The target was the TnpV protein from Kocuria, possibly a single domain of it.

Target sequence: MNTYGKTAQQNWMTLAPSAYQQIENPEQHFTMLGQDAMAQVQQLQTQIAGPDPMDEGYLQKVGRLQAAKNQAEEVVRENLLTPPRESWETTEEPEEETDETFQAIQAMHRAALELEDETDRA

Starting nanobody, numbered sequentially rather than by an antibody scheme: QVQLVESGGGLVQAGGSLRLSCAASGFTISYYPVYWYRQAPGKEREWVAAIIGLLGITEYADSVKGRFTISRDNAKNTVYLQMNSLKPEDTAVYYCYVKPGGSYWGQGTQVTVSA

Backbone model:
């Protein structure tokens, strides 16, 4: 189980213990979720980082790739590594602050898939 | 614009089956967790099932495990909830929900299970 899977398992145990108890094989479940998260981080990191700039030095490249990975991990943590909320009151309003971020993330995922698809065709 | 549209609800006798659909537009469902929730009159909206990630990992609430099955068709951008062995306690409005992005809810579809 990778670090993403371990993080998710801890989050379910802490934040959603009832849902956690219903998982028949937690080891397999969070191993699979961790593998999915790692694949999505790699896809998003590639999209966020983009092609290498022409005059980029080694340390500049390391920094750019690390920043892209950090940003990708933040997205994946929110989307995959956080359990569902078990209940909602009818009067609670949705959180709107992430709508523009949500659309940007969807666009990055779509662009990453299109880039990989074109590369495979070549 | 993100939209979720539920359908497939109705009146059914106890022990019967229904299949709910949640058609999504404005985003690709395979990248995001998609949830089913339900709300009976005078109660909080409660989680029922989830389908998570590119691998389609599924989770269920205790009250529906073994009776309900969540699935999806990525080509149609649609999530399904197959409800079998329905009980009167399953009577509720069923909503689909996408968590990231500030809570996108569908309009809901009524399921009524008569004794």
């Amino acid at each position: 189980m990778n670090t993403y899977g371990k993080t998710a398992q801890q989050n379910w145990m802490t934040l959603a213990p009832s849902a956690y108890q219903q998982i028949e094989n937690p080891e397999q479940h969070f191993t699979m979720l961790g593998q999915d998260a790692m694949a999505q981080v790699q896809q998003l990191q590639t999209q966020i980082a983009g092609p290498d700039p022409m005059d980029e030095g080694y340390l500049q490249k390391v920094g750019r790739l690390q920043a892209a990975k950090n940003q990708a991990e933040e997205v994946v943590r929110e989307n995959l590594l956080t359990p569902p909320r078990e209940s909602w009151e009818t009067t609670e309003e949705p959180e709107e602050e992430t709508d523009e971020t949500f659309q940007a993330i969807q666009a990055m995922h779509r662009a990453a898939l299109e880039l990989e698809d074109e590369t495979d065709r070549a | 614009q993100v939209q979720l549209v539920e359908s497939g609800g109705g009146l059914v006798q106890a022990g019967g089956s229904l299949r709910l659909s949640c058609a999504a537009s404005g985003f690709t469902i395979s990248y995001y967790p998609v949830y089913w929730y339900r709300q009976a009159p005078g109660k909080e909206r409660e989680w029922v099932a989830a389908i998570i990630g590119l691998l389609g990992i599924t989770e269920y609430a205790d009250s529906v495990k073994g009776r309900f099955t969540i699935s999806r068709d990525n080509a149609k951008n649609t999530v399904y909830l197959q409800m079998n062995s329905l009980k009167p306690e399953d009577t509720a409005v069923y909503y689909c929900y996408v968590k990231p992005g500030g809570s996108y809810w569908g309009q809901g579809t009524q399921v009524t299970v008569s004794a």

All structures and binding outcomes described here were computed, not measured.

## Design 1: I57R

The substitution I57R replaced a CDR2 isoleucine that packed against target His29, Met32 and Leu33. The modelled interaction became much weaker, and the starting sequence remained the working design. No reliable binding pose was found. A long, charged arginine was probably ill suited to the largely nonpolar surface of the methionine and leucine.

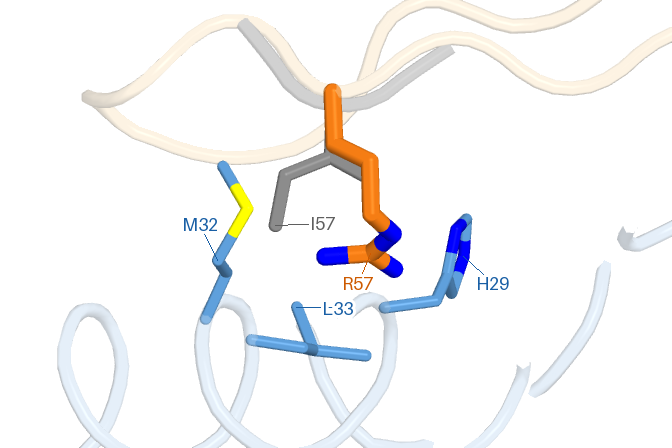
I57R overlaid on the earlier pose by target His29, Met32 and Leu33, with the old side chain gray, the new one orange and target residues blue. Dashes in these pictures mark polar contacts in a single prediction; the text goes by what most predictions agree on, which may be fewer bonds.

## Design 2: E59W

Binder Glu59, in CDR2, both hydrogen-bonded to and rested against target Trp12 and His29. E59W weakened the modelled interaction and was not kept. The variant could not be placed with confidence. Tryptophan is much larger and cannot accept hydrogen bonds as a carboxylate does, and either difference may have mattered.

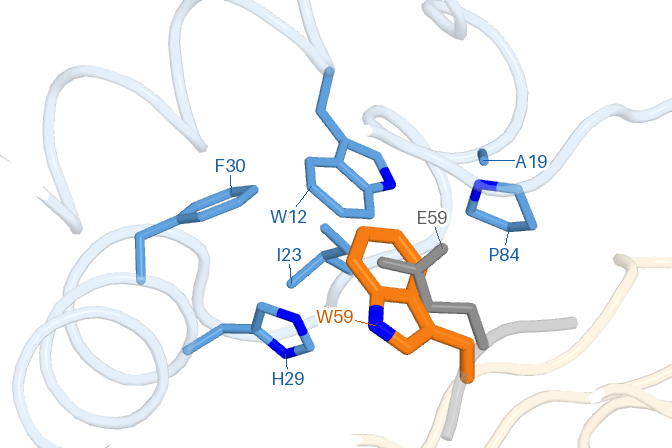
E59W with target Trp12, His29 and neighbouring residues.

## Design 3: P33Q

P33Q changed a CDR1 proline that lay against target Asn79. The modelled interaction was much stronger, and this became the working design. Gln33 hydrogen-bonded to the backbone of target Asn79 and Thr82 and packed on Leu80. Binder Tyr32, Ile52 and Leu54 gained packing with target His109, Trp12 and Asp36, respectively, while binder Tyr37 lost its packing with target Arg85. The likely benefit was an amide able to reach backbone groups at the end of a target helix, to which proline could offer no hydrogen bond.

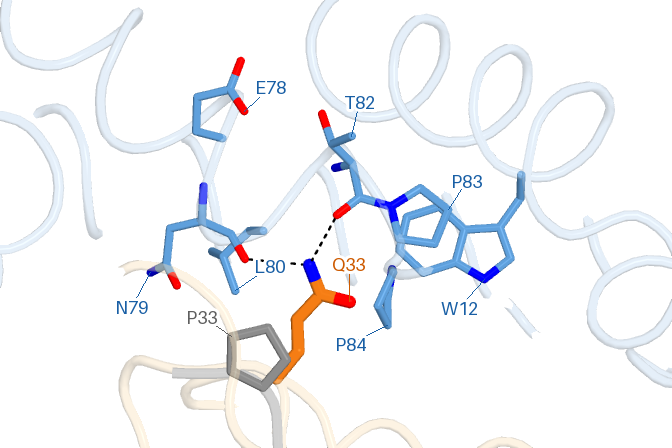
P33Q with target Asn79, Leu80, Thr82 and surrounding residues.

## Design 4: S30Q

Ser30 in CDR1 had no consistent contact with the target. With S30Q, the modelled interaction was essentially unchanged, so serine was retained. Gln30 reached target Leu113, and hydrogen bonds appeared from binder Tyr31 to target Gln43 and from the binder Leu55 backbone to target Asp36. These additions brought no evident benefit.

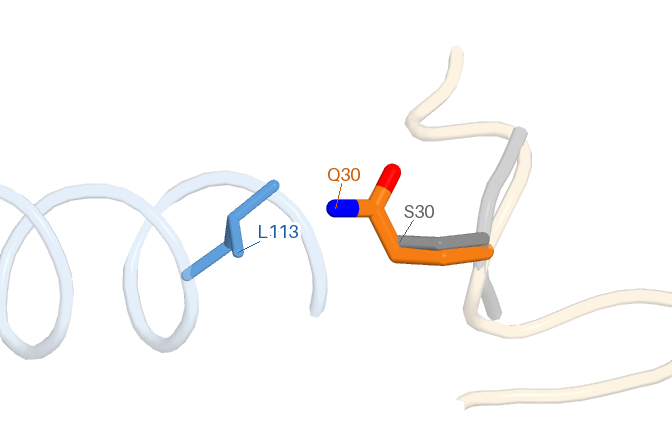
S30Q beside target Leu113.

## Design 5: S30F and L54H

S30F altered the same noncontacting serine, while L54H replaced a CDR2 leucine that packed on target Asp36 and hydrogen-bonded to it through the backbone. Together they greatly weakened the modelled interaction, and both were discarded. No dependable pose emerged. Histidine may have fitted poorly against the target helix, but an effect of the bulky phenylalanine could not be excluded.

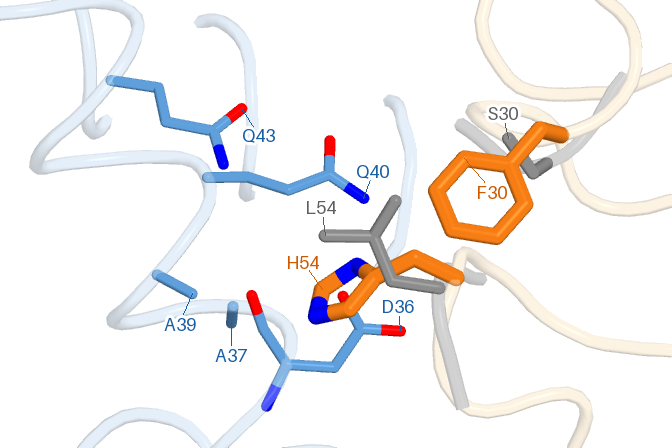
S30F and L54H overlaid on the earlier pose near target Asp36, Gln40 and Gln43.

## Design 6: Y31G

Y31G removed a CDR1 aromatic side chain that rested on target Gln40 and His109. The modelled interaction grew stronger, and the substitution joined P33Q in the working design. The Gly31 backbone hydrogen-bonded to target Gln40, and that of binder Leu55 to target Asp36. Binder Tyr32 lost its hydrogen bond and packing with target His109, and binder Lys99 its packing with target Pro83. A small, flexible glycine may have let the loop approach the helix carrying Gln40, outweighing those losses.

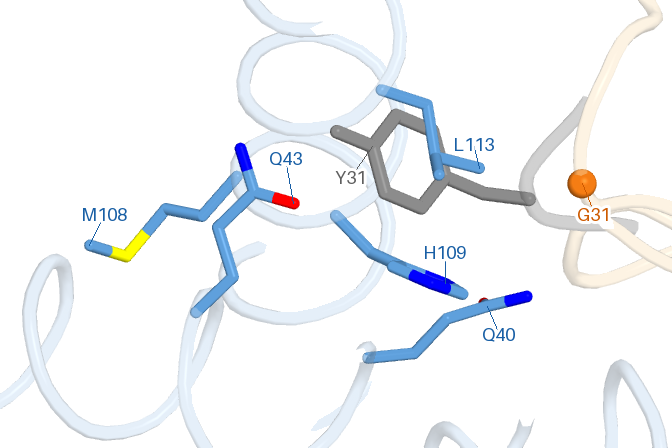
Y31G with target Gln40, Gln43, His109 and nearby residues.

## Design 7: Y32Q and Q33W

In CDR1, Y32Q changed a tyrosine that now lacked a steady target contact. Q33W replaced the glutamine that bonded to the backbone of target Asn79 and Thr82 and packed on Asn79 and Leu80. A much weaker modelled interaction followed, and neither was kept. The complex had no trustworthy pose. Loss of the glutamine's hydrogen bonds was a plausible cause, although the substitutions were not tested separately.

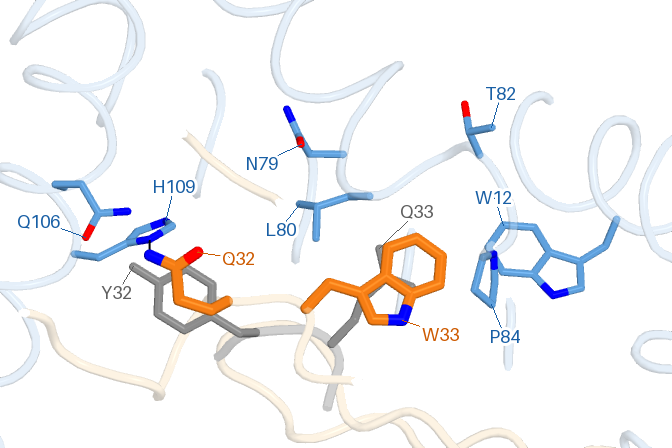
Y32Q and Q33W near target Asn79, Leu80, Thr82 and His109.

## Design 8: G53A

G53A added a methyl group to a CDR2 glycine that only grazed target Asp36, Gln40 and Leu80. The modelled interaction weakened sharply, so glycine stayed. No convincing pose was obtained. Sensitivity to so small an addition suggested either very little room or a loop conformation that required glycine.

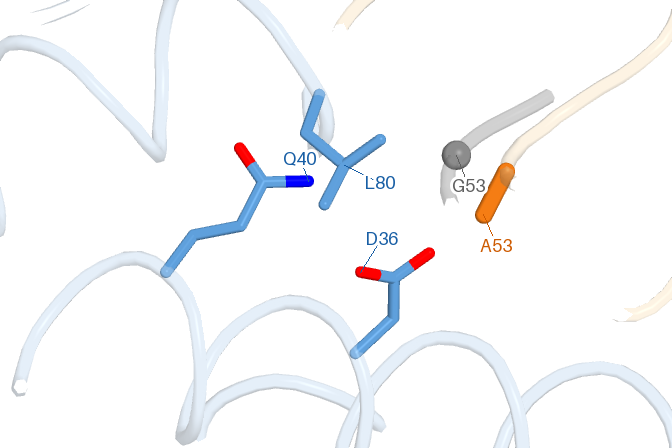
G53A overlaid on the earlier pose among target Asp36, Gln40 and Leu80.

## Design 9: G53K

G53K put a lysine at the same position, in place of the glycine lightly touching target Asp36, Gln40 and Leu80. This gave a far weaker modelled interaction and was rejected. The binder's placement was again uncertain. Any attraction to target Asp36 apparently could not offset the crowding or backbone strain that alanine had also suggested.

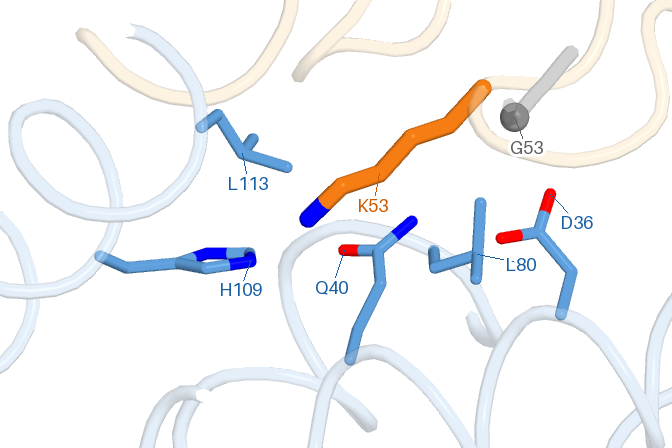
G53K overlaid on the earlier pose with target Asp36, Gln40, Leu80, His109 and Leu113.

## Design 10: L55N

Leu55 in CDR2 packed against target Met32 and Asp36, and its backbone hydrogen-bonded to Asp36. After L55N, the modelled interaction was much weaker, and leucine was retained. No pose could be assigned reliably. Asparagine, though similar in size, is polar and probably could not replace the hydrophobic contact with the methionine.

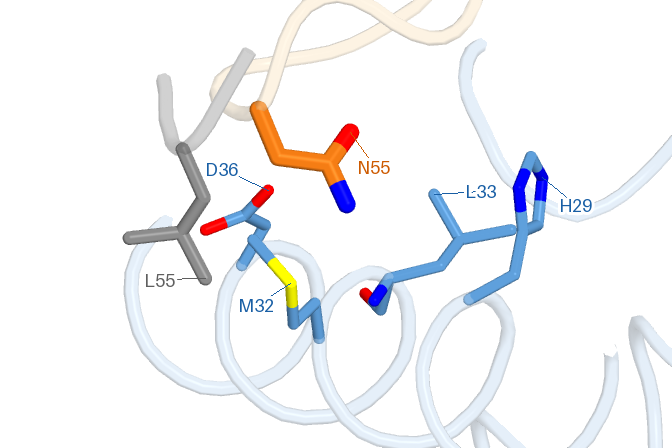
L55N with target His29, Met32, Leu33 and Asp36.

## Design 11: I57W

I57W placed a large aromatic ring where the CDR2 isoleucine met target His29, Met32 and Leu33. It made the modelled interaction far weaker and was dropped. Trp57 packed on target Gln28, His29 and Met32 and hydrogen-bonded to His29, but no longer reached Leu33, and the binder shifted. Despite some new contacts elsewhere, binder framework residues Tyr37, Glu44 and Arg45 lost their hydrogen bonds to target Arg85, Ser87 and Trp88. As with arginine, the side chain seemed too large for the site.

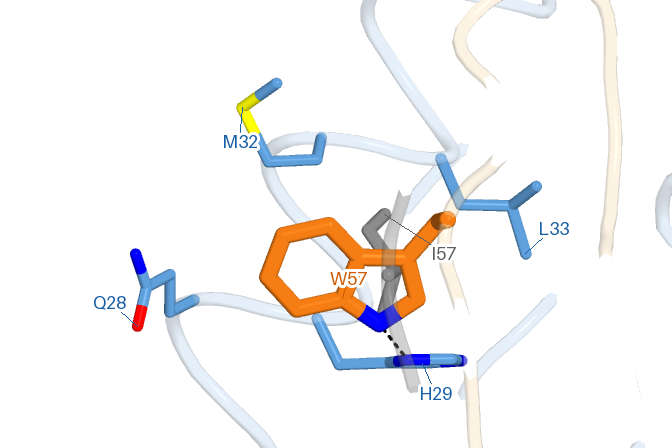
I57W with target Gln28, His29, Met32 and Leu33.

## Design 12: S30K

S30K introduced a positive charge at the CDR1 serine that made no regular target contact. The modelled interaction became much weaker, and the working design stood. Lys30 scarcely reached target Asn79, and the pose moved. Binder Lys65 lost its salt bridge to target Glu24, and binder Lys99 its hydrogen bond to the target Glu78 backbone. Since glutamine had been tolerated, charge may have mattered more than length, but the local contacts did not explain the shift.

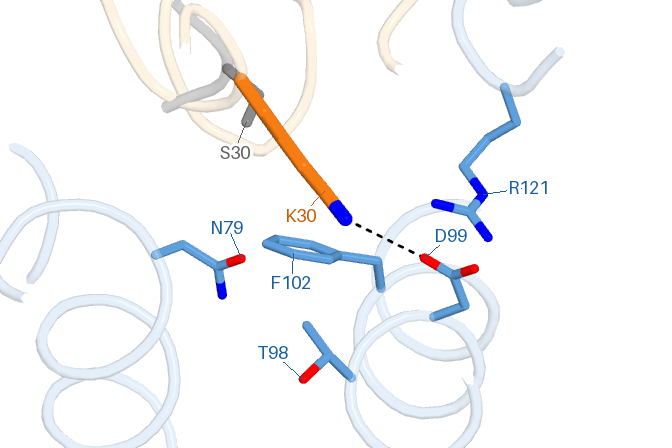
S30K with the earlier binder overlaid on the new pose, near target Asn79, Asp99 and Phe102.

## Design 13: K99D

Lys99 in CDR3 formed a salt bridge with target Glu78 and hydrogen-bonded to the backbone of Glu78 and Thr82. Reversing its charge with K99D weakened the modelled interaction greatly, so lysine was kept. Asp99 only brushed target Asn79. Binder Ile52 and Tyr97 lost packing with target Trp12 and Pro84, respectively, though binder Trp47 gained it with Pro84. A short, acidic side chain could not donate to backbone carbonyls and was probably repelled by the glutamate.

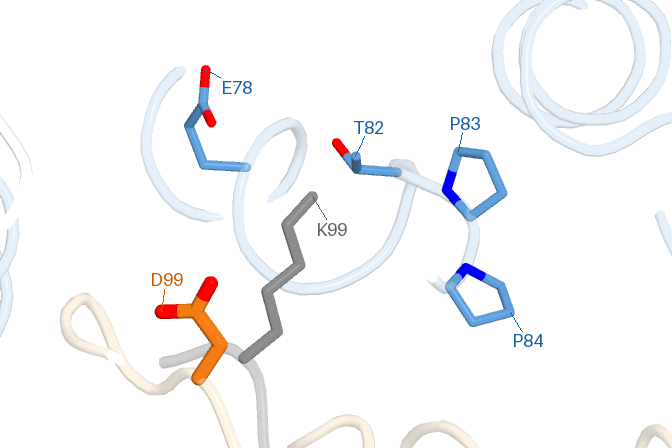
K99D with target Glu78, Thr82, Pro83 and Pro84.

## Design 14: G53Q and L55R

In CDR2, G53Q replaced the glycine skimming target Asp36, Gln40 and Leu80. L55R replaced the leucine that packed on target Met32 and Asp36 and bonded to Asp36 through its backbone. The result was a far weaker modelled interaction, and the pair was set aside. No credible pose was found. Either could have been responsible, since adding a side chain at binder position 53 and making position 55 polar had each been unfavorable alone.

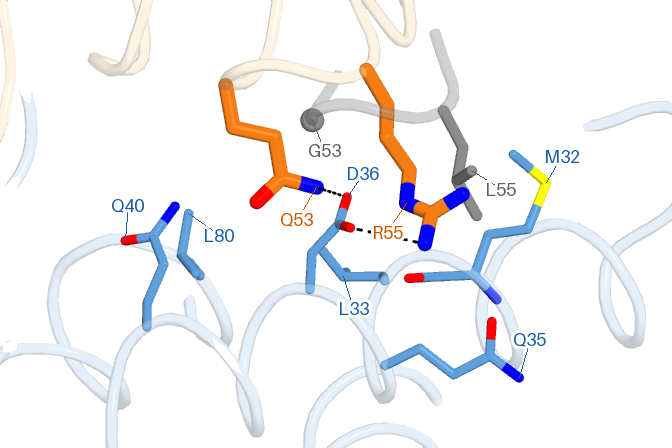
G53Q and L55R near target Met32, Asp36, Gln40 and Leu80.

## Design 15: P100I and G101S

P100I and G101S changed adjacent CDR3 residues. The proline had made marginal contact with target Asn79, and the glycine backbone had hydrogen-bonded to it. The modelled interaction became stronger, and both entered the working design. Ile100 and Ser101 each touched target Asn79 only lightly, while binder Trp47 gained a hydrogen bond to target Ser18. The local contacts did not account for the improvement. Altered loop conformation was a possible cause, and neither substitution could be credited alone.

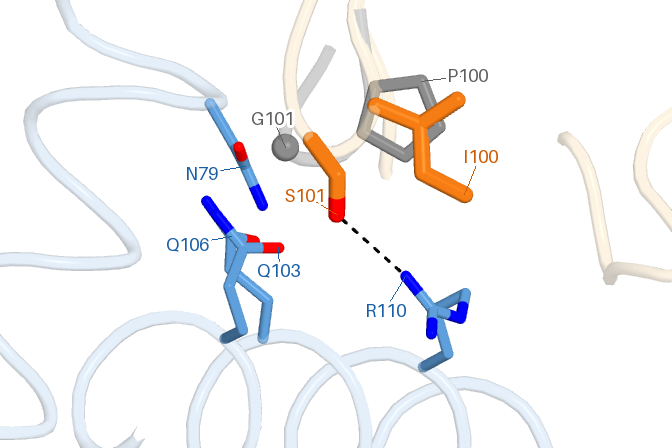
P100I and G101S with target Asn79, Gln103, Gln106 and Arg110.

## Design 16: I52W and T58H

I52W enlarged a CDR2 isoleucine in light contact with target Trp12, Leu33, Asp36 and Leu80, and T58H replaced a threonine just reaching target His29. With both present, the modelled interaction was much weaker, and the working design was unchanged. The pose was left unresolved. Tryptophan may have overfilled the space among those target residues, although the histidine could also have contributed.

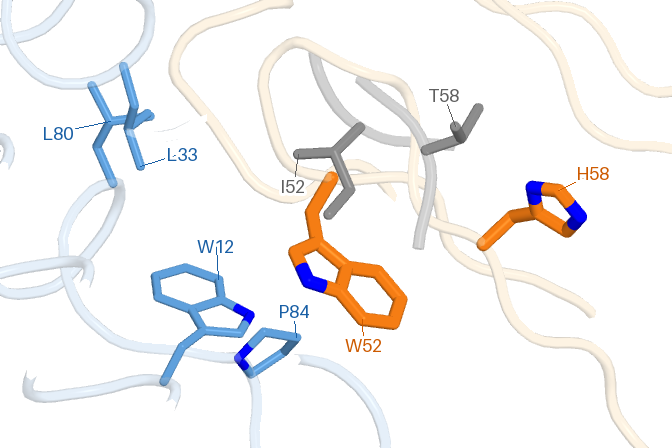
I52W and T58H near target Trp12, Leu33, Leu80 and Pro84.

## Design 17: Y32V and G102N

Y32V shortened a CDR1 tyrosine that grazed target Asn79 and His109, and G102N changed a CDR3 glycine with no persistent target contact. The pair left the modelled interaction far weaker and was not adopted. Val32 made only slight contact with target His109, while Asn102 bonded to the target Glu95 backbone and packed on Glu97. Other contacts appeared, but the hydrogen bonds from binder Trp47 to target Ser18 and from binder Lys99 to the target Glu78 backbone disappeared. Either substitution may have disturbed the loops, though the contacts offered no clear explanation.

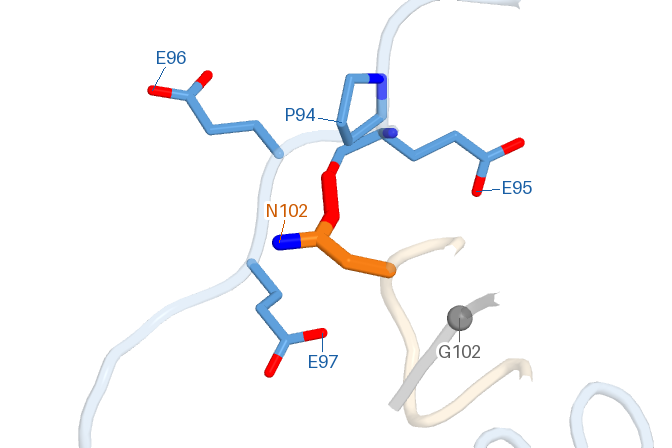
G102N with target Pro94, Glu95, Glu96 and Glu97.

## The resulting nanobody

Design 15 was the best overall, carrying Y31G, P33Q, P100I and G101S. Its modelled interaction was much stronger than that of the starting nanobody, and its interface was predicted with confidence.

Final sequence: QVQLVESGGGLVQAGGSLRLSCAASGFTISGYQVYWYRQAPGKEREWVAAIIGLLGITEYADSVKGRFTISRDNAKNTVYLQMNSLKPEDTAVYYCYVKISGSYWGQGTQVTVSA

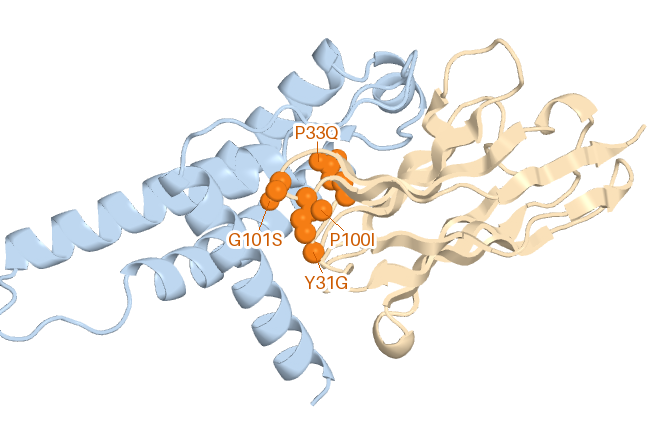
The whole final complex, with the target pale blue, the binder pale orange and side chains that differ from the start as orange spheres.

## What the predictions favored

Against the target helix bearing His29, Met32, Leu33 and Asp36, the predictions favored medium-sized aliphatic side chains, namely binder Leu55 and Ile57, with Leu54 alongside at target Gln40. Glycine was preferred at binder position 53, and also over tyrosine at position 31, where the backbone bonded to target Gln40. Binder Glu59 supplied hydrogen bonds to target Trp12 and His29.

Target residues Glu78 to Thr82 called for hydrogen-bond donors able to reach their backbone: binder Gln33, and binder Lys99, whose charge also complemented Glu78. Nearby, binder Ile100 and Ser101 were favored as a pair.

The framework carried much of the remaining interface, although it was never varied. Binder Tyr35, Tyr37, Glu44, Arg45, Trp47 and Trp105, with Tyr97 of CDR3, held the target loop from Pro84 to Thr91 through aromatic packing and hydrogen bonds. Binder Lys65 paired with target Glu24.

The predictions argued against any side chain tried at binder position 53, polarity at 55, bulk at 57 or 59, an acid at 99 and lysine at 30. New peripheral contacts were not enough to strengthen predicted binding when established hydrogen bonds were lost with them.